The target was a GGDEF domain-containing protein from Spiroplasma, possibly a single domain of it. The site spanned a helical surface and the adjoining strands, and the binder was an antibody Fv.

Target sequence: MMDNNTLLLIDKNYRGNLNVSLLVIRKIVSYALRDMTEQFFADQIKCRIYEDNFLHIFVSGKVLQAENLPVLAQELYDAIKKELDYTLKIKPKNININFHH

Starting design: VH: QVQLQESGPGLVKPSETLSLTCAVSGYSVTGGYYWGWIRQPPGKGLEWIGSIYNGEDTDYNPSLKSRVTISVDTSKNQFSLKLSSVTAADTAVYYCAGTGRYLFAFDNWGQGTLVTVSS VL: QSVLTQPPSVSAAPGQKVTISCSGSSSNVGLLAVSWYQQLPGTAPKLLIYDNSKRPSGIPDRFSGSKSGTSATLGITGLQTGDEADYYCGTDDSSGAAVFGGGTKLEIK

Predicted structure:
């Protein structure tokens, strides 16, 4: 179970720290995958912060169309990375894609 | 096209539980949308009550959190609101709405249903 | 008091232009995408603008949106009597809560 109230530091300046909840991150990840629903059904999205403010993202889901799994994984990875950069200007430390039956 | 329709009693007595259901058509309640409840007291603005994601993960307005439960019935493709211990201050038009086509935007709204809290 | 601040009302004549402001903070308008909603009398809100400046299909280009810093603006040109409505800005805050402005009544005089 994710702790959506956990905060990620995304900006630090003279006025203080700007943090976002992991709920915001998960909404962005879910949105990033919106155009891939014919290929992949994401049934679980987890976000964790490890030491030193490192964001890790874990996506589990079912492959709906048979295809090259490494290519699909790269496409999901790129979509998530792109949307996080666009929305918050952040880079996750790791994005893990898990396919199941 | 995604369509939303609220249903439930229009009159609720003080201290009882307000209970509403939103029927979703054209899309699965577990299909990746955030499904929300928003209310509008007569003559006033919009207040977000809470949302549910993918049938399980809830987030509630902090000012209402102790009284709110949002849930999903996947077999009927519906989501629901329960607001306990109501007072006259809970009189409002209640909307169900969804966000999923556009990030951080409610792009689909029900027509709204007036709920009056009165003795 | 609403989380996002809008003027209570604005007015203009048919054919003119109006702008409606939405003032927030670095944890909401300054961070996350702003949306705008039109609420015609007796109806549900309708999405006009998403992602600060983009229009859903079916929304005419006389509706526009922009954002600078912690403030967002809805612009409406070529005003018609059918534009008389309440207008709300909305976004998420950094906690993931949805927040709205207090609404602006547009009067066409």
């Amino acid at each position: 179970m994710m702790d959506n109230n956990t905060l990620l530091l995304i900006d630090k300046n003279y006025r203080g720290n700007l943090n976002v909840s992991l709920l915001v991150i998960r909404k962005i990840v879910s949105y990033a995958l919106r155009d891939m629903t014919e290929q992949f059904f994401a049934d679980q999205i987890k976000c964790r912060i490890y030491e030193d403010n490192f964001l890790h993202i874990f996506v589990s889901g079912k492959v709906l169309q048979a295809e090259n799994l490494p290519v699909l994984a790269q496409e999901l990875y790129d979509a998530i990375k792109k949307e996080l950069d666009y929305t918050l200007k952040i880079k996750p430390k790791n994005i893990n894609i898990n396919f199941h039956h | 096209q995604v369509q939303l329709q609220e249903s439930g009693p229009g009159l609720v007595k003080p201290s009882e539980t307000l209970s509403l259901t939103c029927a979703v058509s054209g899309y699965s309640v577990t299909g990746g949308y955030y499904w929300g409840w928003i209310r509008q007291p007569p003559g006033k603005g919009l207040e977000w009550i809470g949302s549910i994601y993918n049938g399980e993960d809830t987030d509630y307005n902090p000012s209402l959190k102790s009284r709110v439960t949002i849930s999903v019935d996947t077999s009927k493709n519906q989501f629901s609101l329960k607001l306990s211990s109501v007072t006259a201050a809970d009189t409002a038009v209640y909307y169900c709405a969804g966000t999923g086509r556009y990030l951080f935007a409610f792009d689909n709204w029900g027509q709204g249903t007036l709920v009056t809290v009165s003795s | 008091q609403s989380v996002l601040t809008q003027p209570p009302s604005v007015s203009a004549a048919p054919g003119q232009k109006v702008t409606i402001s939405c003032s927030g903070s670095s944890s909401n308008v300054g961070l996350l995408a702003v949306s705008w909603y039109q609420q015609l009398p007796g109806t549900a809100p309708k999405l006009l603008i998403y992602d600060n400046s983009k229009r859903p299909s079916g929304i005419p280009d006389r509706f526009s949106g922009s954002k600078s810093g912690t403030s967002a603006t809805l612009g409406i040109t070529g005003l018609q009597t059918g534009d008389e409505a309440d207008y709300y800005c909305g976004t998420d805050d950094s906690s993931g809560a949805a927040v709205f402005g207090g609404g602006t009544k547009l009067e066409i005089k």

All structures and binding outcomes were computed, and none were measured. Numbering is sequential along each chain; binder residues are marked VH or VL, and unmarked residues belong to the target.

The first variant combined VL Ser27Arg in CDR-L1 with VL Ser94Asn in CDR-L3. The former serine had grazed Leu18, while the latter touched Val20 and hydrogen-bonded to Asn19 and Ser21. The prediction flagged an affinity gain, and this became the working design. VL Arg27 bonded to the Asn17 backbone, and VL Asn94 retained bonds to the Asn19 and Ser21 backbones. Arginine's reach probably extended the hold on this strand, though neither mutation was tested alone.

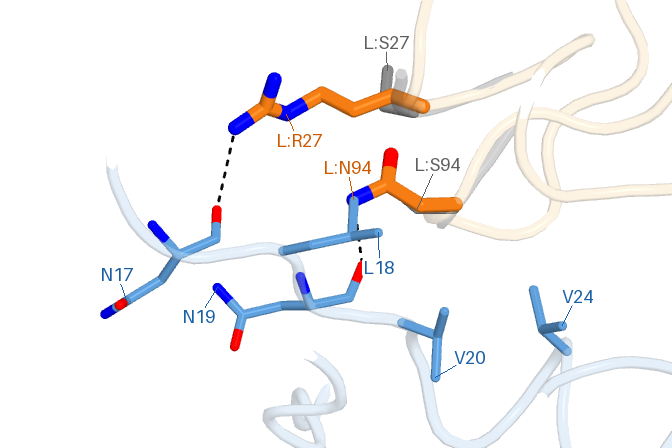
VL Ser27Arg and VL Ser94Asn near Asn17, Leu18 and Asn19, with old side chains gray, new ones orange and target residues blue. Here and below, any dashes link polar atoms that lie close in one sampled model; the text counts only contacts that most of the models share.

Next came VH Tyr102Ala in CDR-H3, where tyrosine had brushed Tyr31, and VL Asp51Phe in CDR-L2, where aspartate had hydrogen-bonded to Tyr86. The predicted interaction was greatly weakened, and both were dropped. The alanine made no stable contact, and the phenylalanine lay against Tyr31. That contact apparently could not replace the Tyr86 bond, the tyrosine ring, or both.

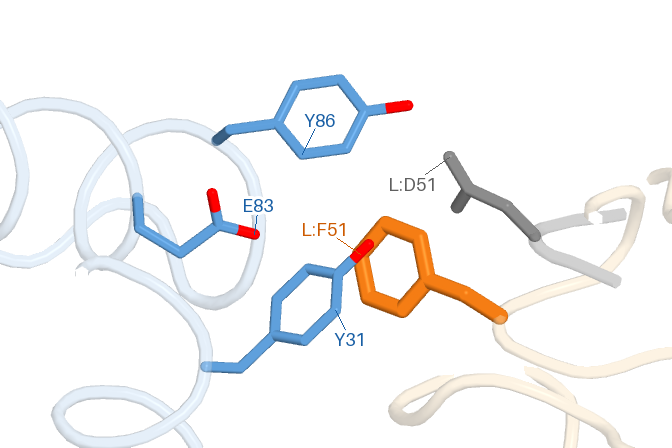
VL Asp51Phe with Tyr31, Glu83 and Tyr86.

VH Tyr34Lys replaced a CDR-H1 ring resting on Leu23 and Lys27, while VH Arg101Met changed a residue skimming Tyr31 and Arg34. The pair was predicted to be strongly detrimental to binding and was discarded. The Fv could not be placed reliably, leaving new contacts unknown. Repulsion between the new lysine and Arg26 and Lys27 was one plausible cause.

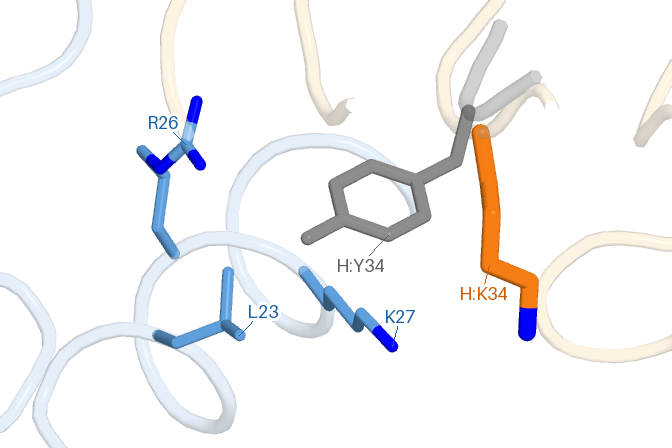
VH Tyr34Lys overlaid on the earlier design's pose, near Leu23, Arg26 and Lys27.

VL Arg27Leu and VL Leu31Thr altered the arginine bonded to Asn17 and a leucine nestled among Ile10, Leu18 and Leu88. Modelling flagged an affinity loss, so neither was kept. The Asn17 bond disappeared, and both new residues reached only Leu18. The smaller, more polar threonine probably covered the hydrophobic patch poorly, though the lost bond may also have mattered.

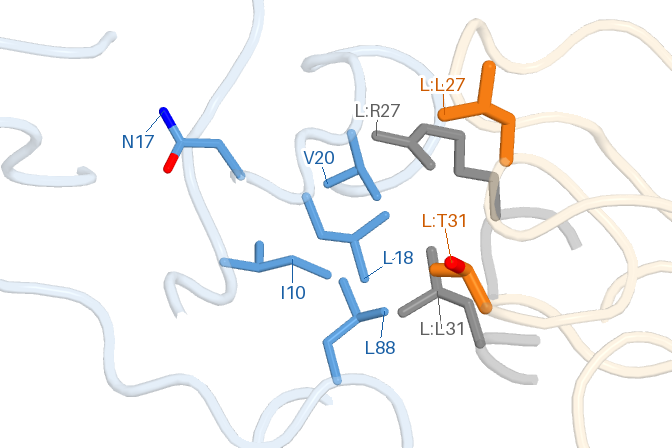
VL Arg27Leu and VL Leu31Thr with Ile10, Asn17, Leu18 and Leu88.

In CDR-L3, VL Asp92Leu replaced a salt-bridge partner of Lys27, and VL Ser95Lys changed a residue whose backbone bonded to Ser21. The modelled interaction was strengthened, and both joined the working design. The leucine lightly touched Val24 and Lys27, the backbone bond persisted, and Lys27 now paired with VH Asp59. This handover may have made room for a nonpolar residue beside Val24 while keeping the target's charge satisfied.

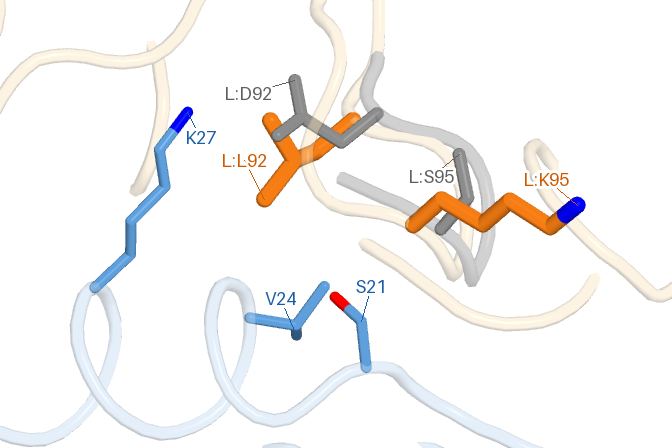
VL Asp92Leu and VL Ser95Lys with Ser21, Val24 and Lys27.

VH Gly31Gln and VH Tyr34Asn changed a glycine grazing Thr37 and the ring lying against Lys27. Together they were predicted to be neutral for binding and were not retained. Both new residues touched those partners only faintly, while VH Tyr53 bonded to Ser30 and VH Asp57 to Asn4. The ring seemed dispensable, perhaps because these bonds compensated.

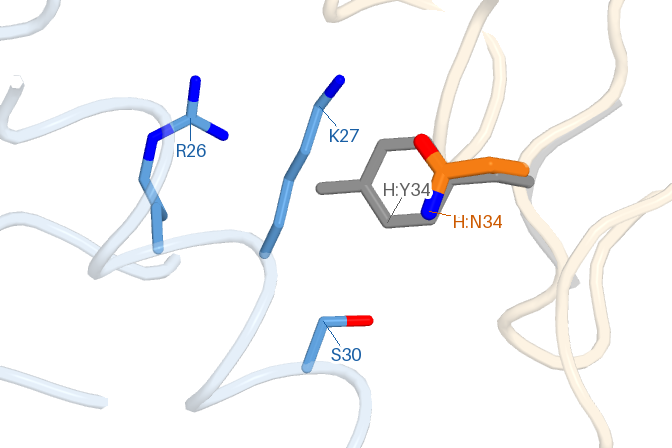
VH Tyr34Asn beside Arg26, Lys27 and Ser30.

VH Tyr34Met replaced the same ring, alongside VL Asp93Ser at the edge of Val24. The pair was flagged for a predicted affinity loss and set aside. Methionine still lay against Lys27, serine still skimmed Val24, and contacts appeared elsewhere, so the contacts did not explain the result.

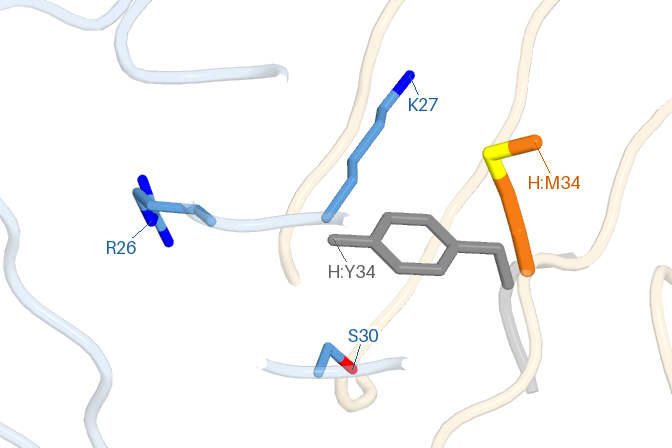
VH Tyr34Met beside Arg26, Lys27 and Ser30.

VH Gly55Ala added a methyl group at a CDR-H2 position with no stable target contact. The predicted interaction was preserved, and the working design kept glycine. Alanine made no lasting contact either, which probably explained the indifference.

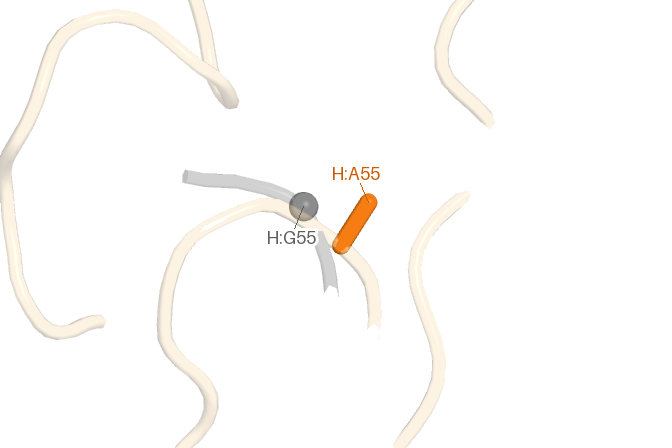
VH Gly55Ala, with no target residue close enough to draw.

VH Asp59Tyr changed the residue touching Leu23 and pairing with Lys27, and VL Leu31Gln changed the leucine on the hydrophobic patch. They were predicted to be very detrimental to binding and were dropped. The pose shifted, tyrosine kept Leu23 without the salt bridge, and glutamine merely brushed Leu18. As with threonine, a polar residue seemed ill suited to the patch, but the lost charge pair was another candidate cause.

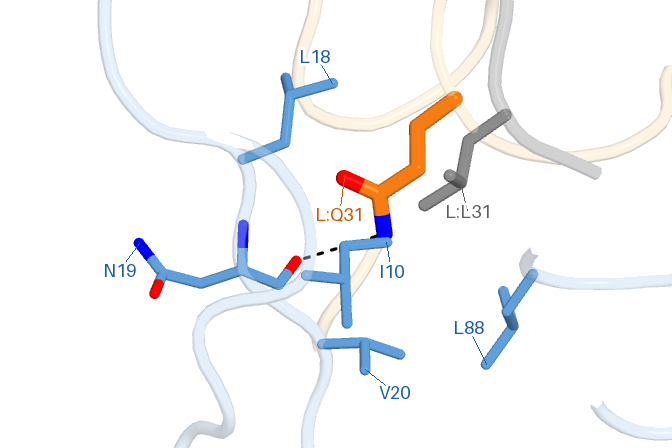
VL Leu31Gln with Ile10, Leu18 and Leu88.

VH Tyr34Asp alone replaced the ring against Lys27. The prediction pointed to an affinity gain, and it entered the working design. Aspartate formed salt bridges with both Arg26 and Lys27, while VH Tyr53 gained contact with Arg26, VH Asp57 with Asn4 and VH Leu103 with Ile28. A compact carboxylate probably complemented this basic stretch of helix better than the ring had.

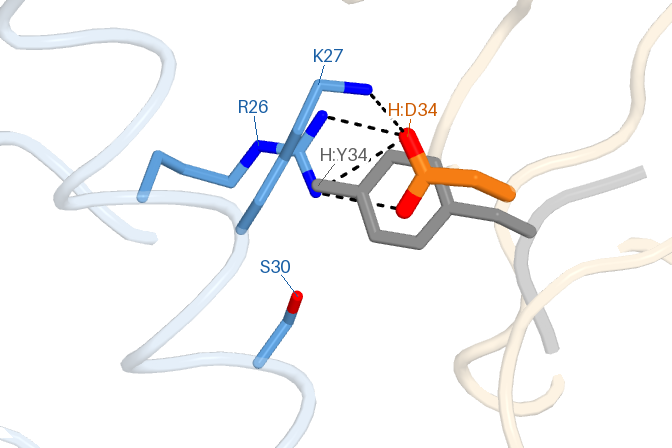
VH Tyr34Asp beside Arg26, Lys27 and Ser30.

VH Asp34Gly changed that bridging aspartate, and VH Arg101Ser shortened the residue skimming Tyr31 and Arg34. The computed interaction was much weakened, and neither was kept. Glycine had no stable contact, serine grazed Tyr31, and VH Asn54 lost a bond to the Asp43 backbone. The missing salt bridges were a likely cause, although the serine could have contributed.

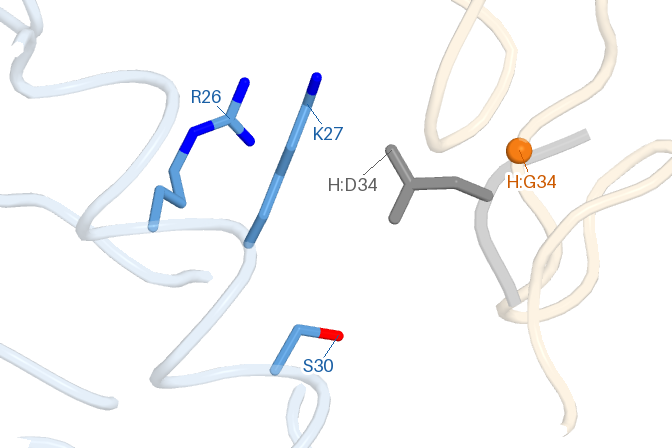
VH Asp34Gly beside Arg26, Lys27 and Ser30.

VH Asp34Gln, on its own, exchanged the partner of Arg26 and Lys27 for a longer, neutral amide. It was predicted to be strongly detrimental to binding, so aspartate stayed. Glutamine rested against Lys27 without either salt bridge, suggesting that polarity alone could not stand in for a well-placed negative charge.

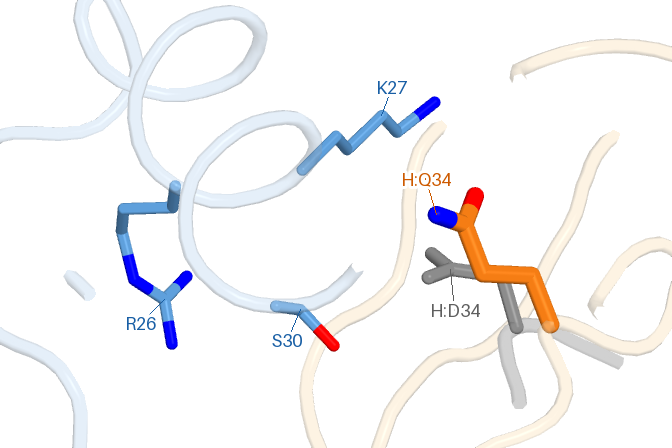
VH Asp34Gln beside Arg26, Lys27 and Ser30.

VH Tyr53Phe took the hydroxyl from a ring contacting Arg26 and Ser30, while VL Lys95Ser reverted the residue backbone-bonded to Ser21. Modelling flagged an affinity loss, and both were discarded. Each position kept its contacts, and phenylalanine added Lys27, but VH Leu103 lost Ile28, VH Phe104 lost Thr87 and VL Leu92 lost Val24. The cost may therefore have come indirectly, through looser packing.

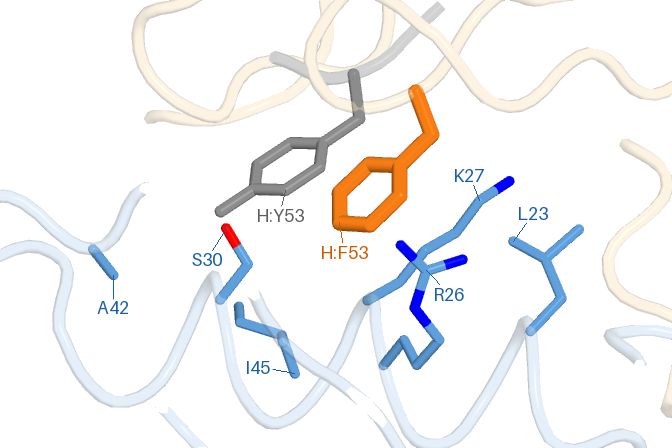
VH Tyr53Phe with Leu23, Arg26, Lys27 and Ser30.

VH Gly100Asp and VL Gly96Ala replaced glycines, the first grazing Tyr31 and Arg34, the second Ser21, Leu23, Val24 and Lys27. The predicted interaction stayed about as strong, and the working design was unchanged. In a shifted pose, the new aspartate found no stable partner, alanine settled against Leu23 and Lys27, and VH Asp34 lost its bridge to Arg26. Gains and losses apparently cancelled.

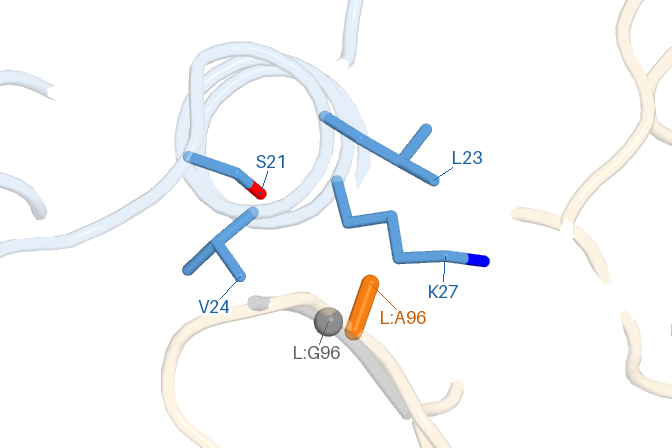
VL Gly96Ala with Ser21, Leu23, Val24 and Lys27.

VL Leu32Gln changed a leucine resting on Val24, and VL Asn94Ser reverted the residue bonded to the Asn19 and Ser21 backbones. The pair was predicted to be highly detrimental to binding and was dropped. No reliable pose emerged. Because the starting design had accommodated serine there, a polar group against Val24 was the likelier cause, though it was not isolated.

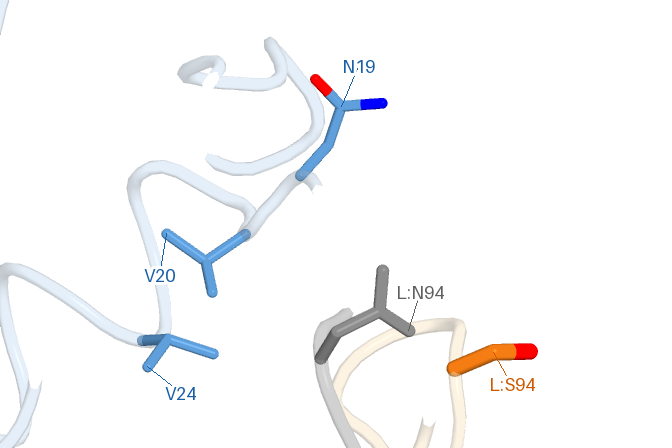
VL Asn94Ser overlaid on the earlier design's pose, near Asn19, Val20 and Val24.

The best design carried VH Tyr34Asp, VL Ser27Arg, VL Asp92Leu, VL Ser94Asn and VL Ser95Lys. It was predicted to bind far better than the start, with a confidently modelled interface.

Final design: VH: QVQLQESGPGLVKPSETLSLTCAVSGYSVTGGYDWGWIRQPPGKGLEWIGSIYNGEDTDYNPSLKSRVTISVDTSKNQFSLKLSSVTAADTAVYYCAGTGRYLFAFDNWGQGTLVTVSS VL: QSVLTQPPSVSAAPGQKVTISCSGSSRNVGLLAVSWYQQLPGTAPKLLIYDNSKRPSGIPDRFSGSKSGTSATLGITGLQTGDEADYYCGTLDNKGAAVFGGGTKLEIK

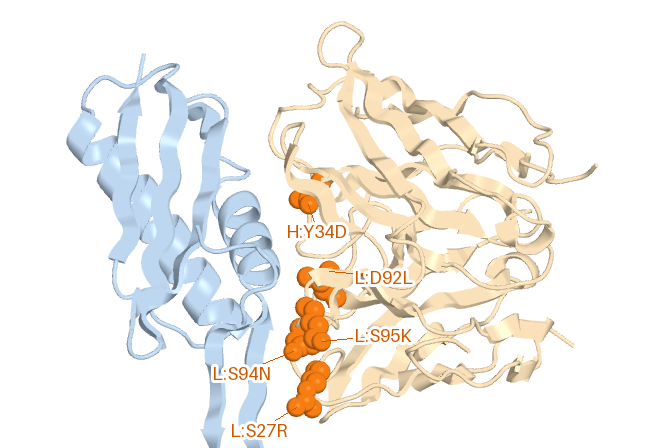
The final complex, with the target pale blue, the binder pale orange and side chains that differ from the start as orange spheres.

The predictions most clearly favored a short acidic side chain at VH 34, facing Arg26 and Lys27, with VH Asp57 also pairing with Arg26. Around this they favored nonpolar coverage: VL Leu31 on Ile10, Leu18 and Leu88, VL Leu32 and VL Leu92 on Val24, and VH Leu103 and VH Phe104 on Ile28 and Thr87. The preferred design also kept VH Tyr53 against the helix, VL Asp51 bonded to Tyr86, and VL Arg27, VL Asn94 and the VL Lys95 backbone bonded along Asn17 to Ser21. The predictions disfavored giving up the acid at VH 34 and, on evidence from paired mutations only, lysine at that position, polar residues at VL 31 or VL 32, and aromatic replacements for VL Asp51 or VH Asp59.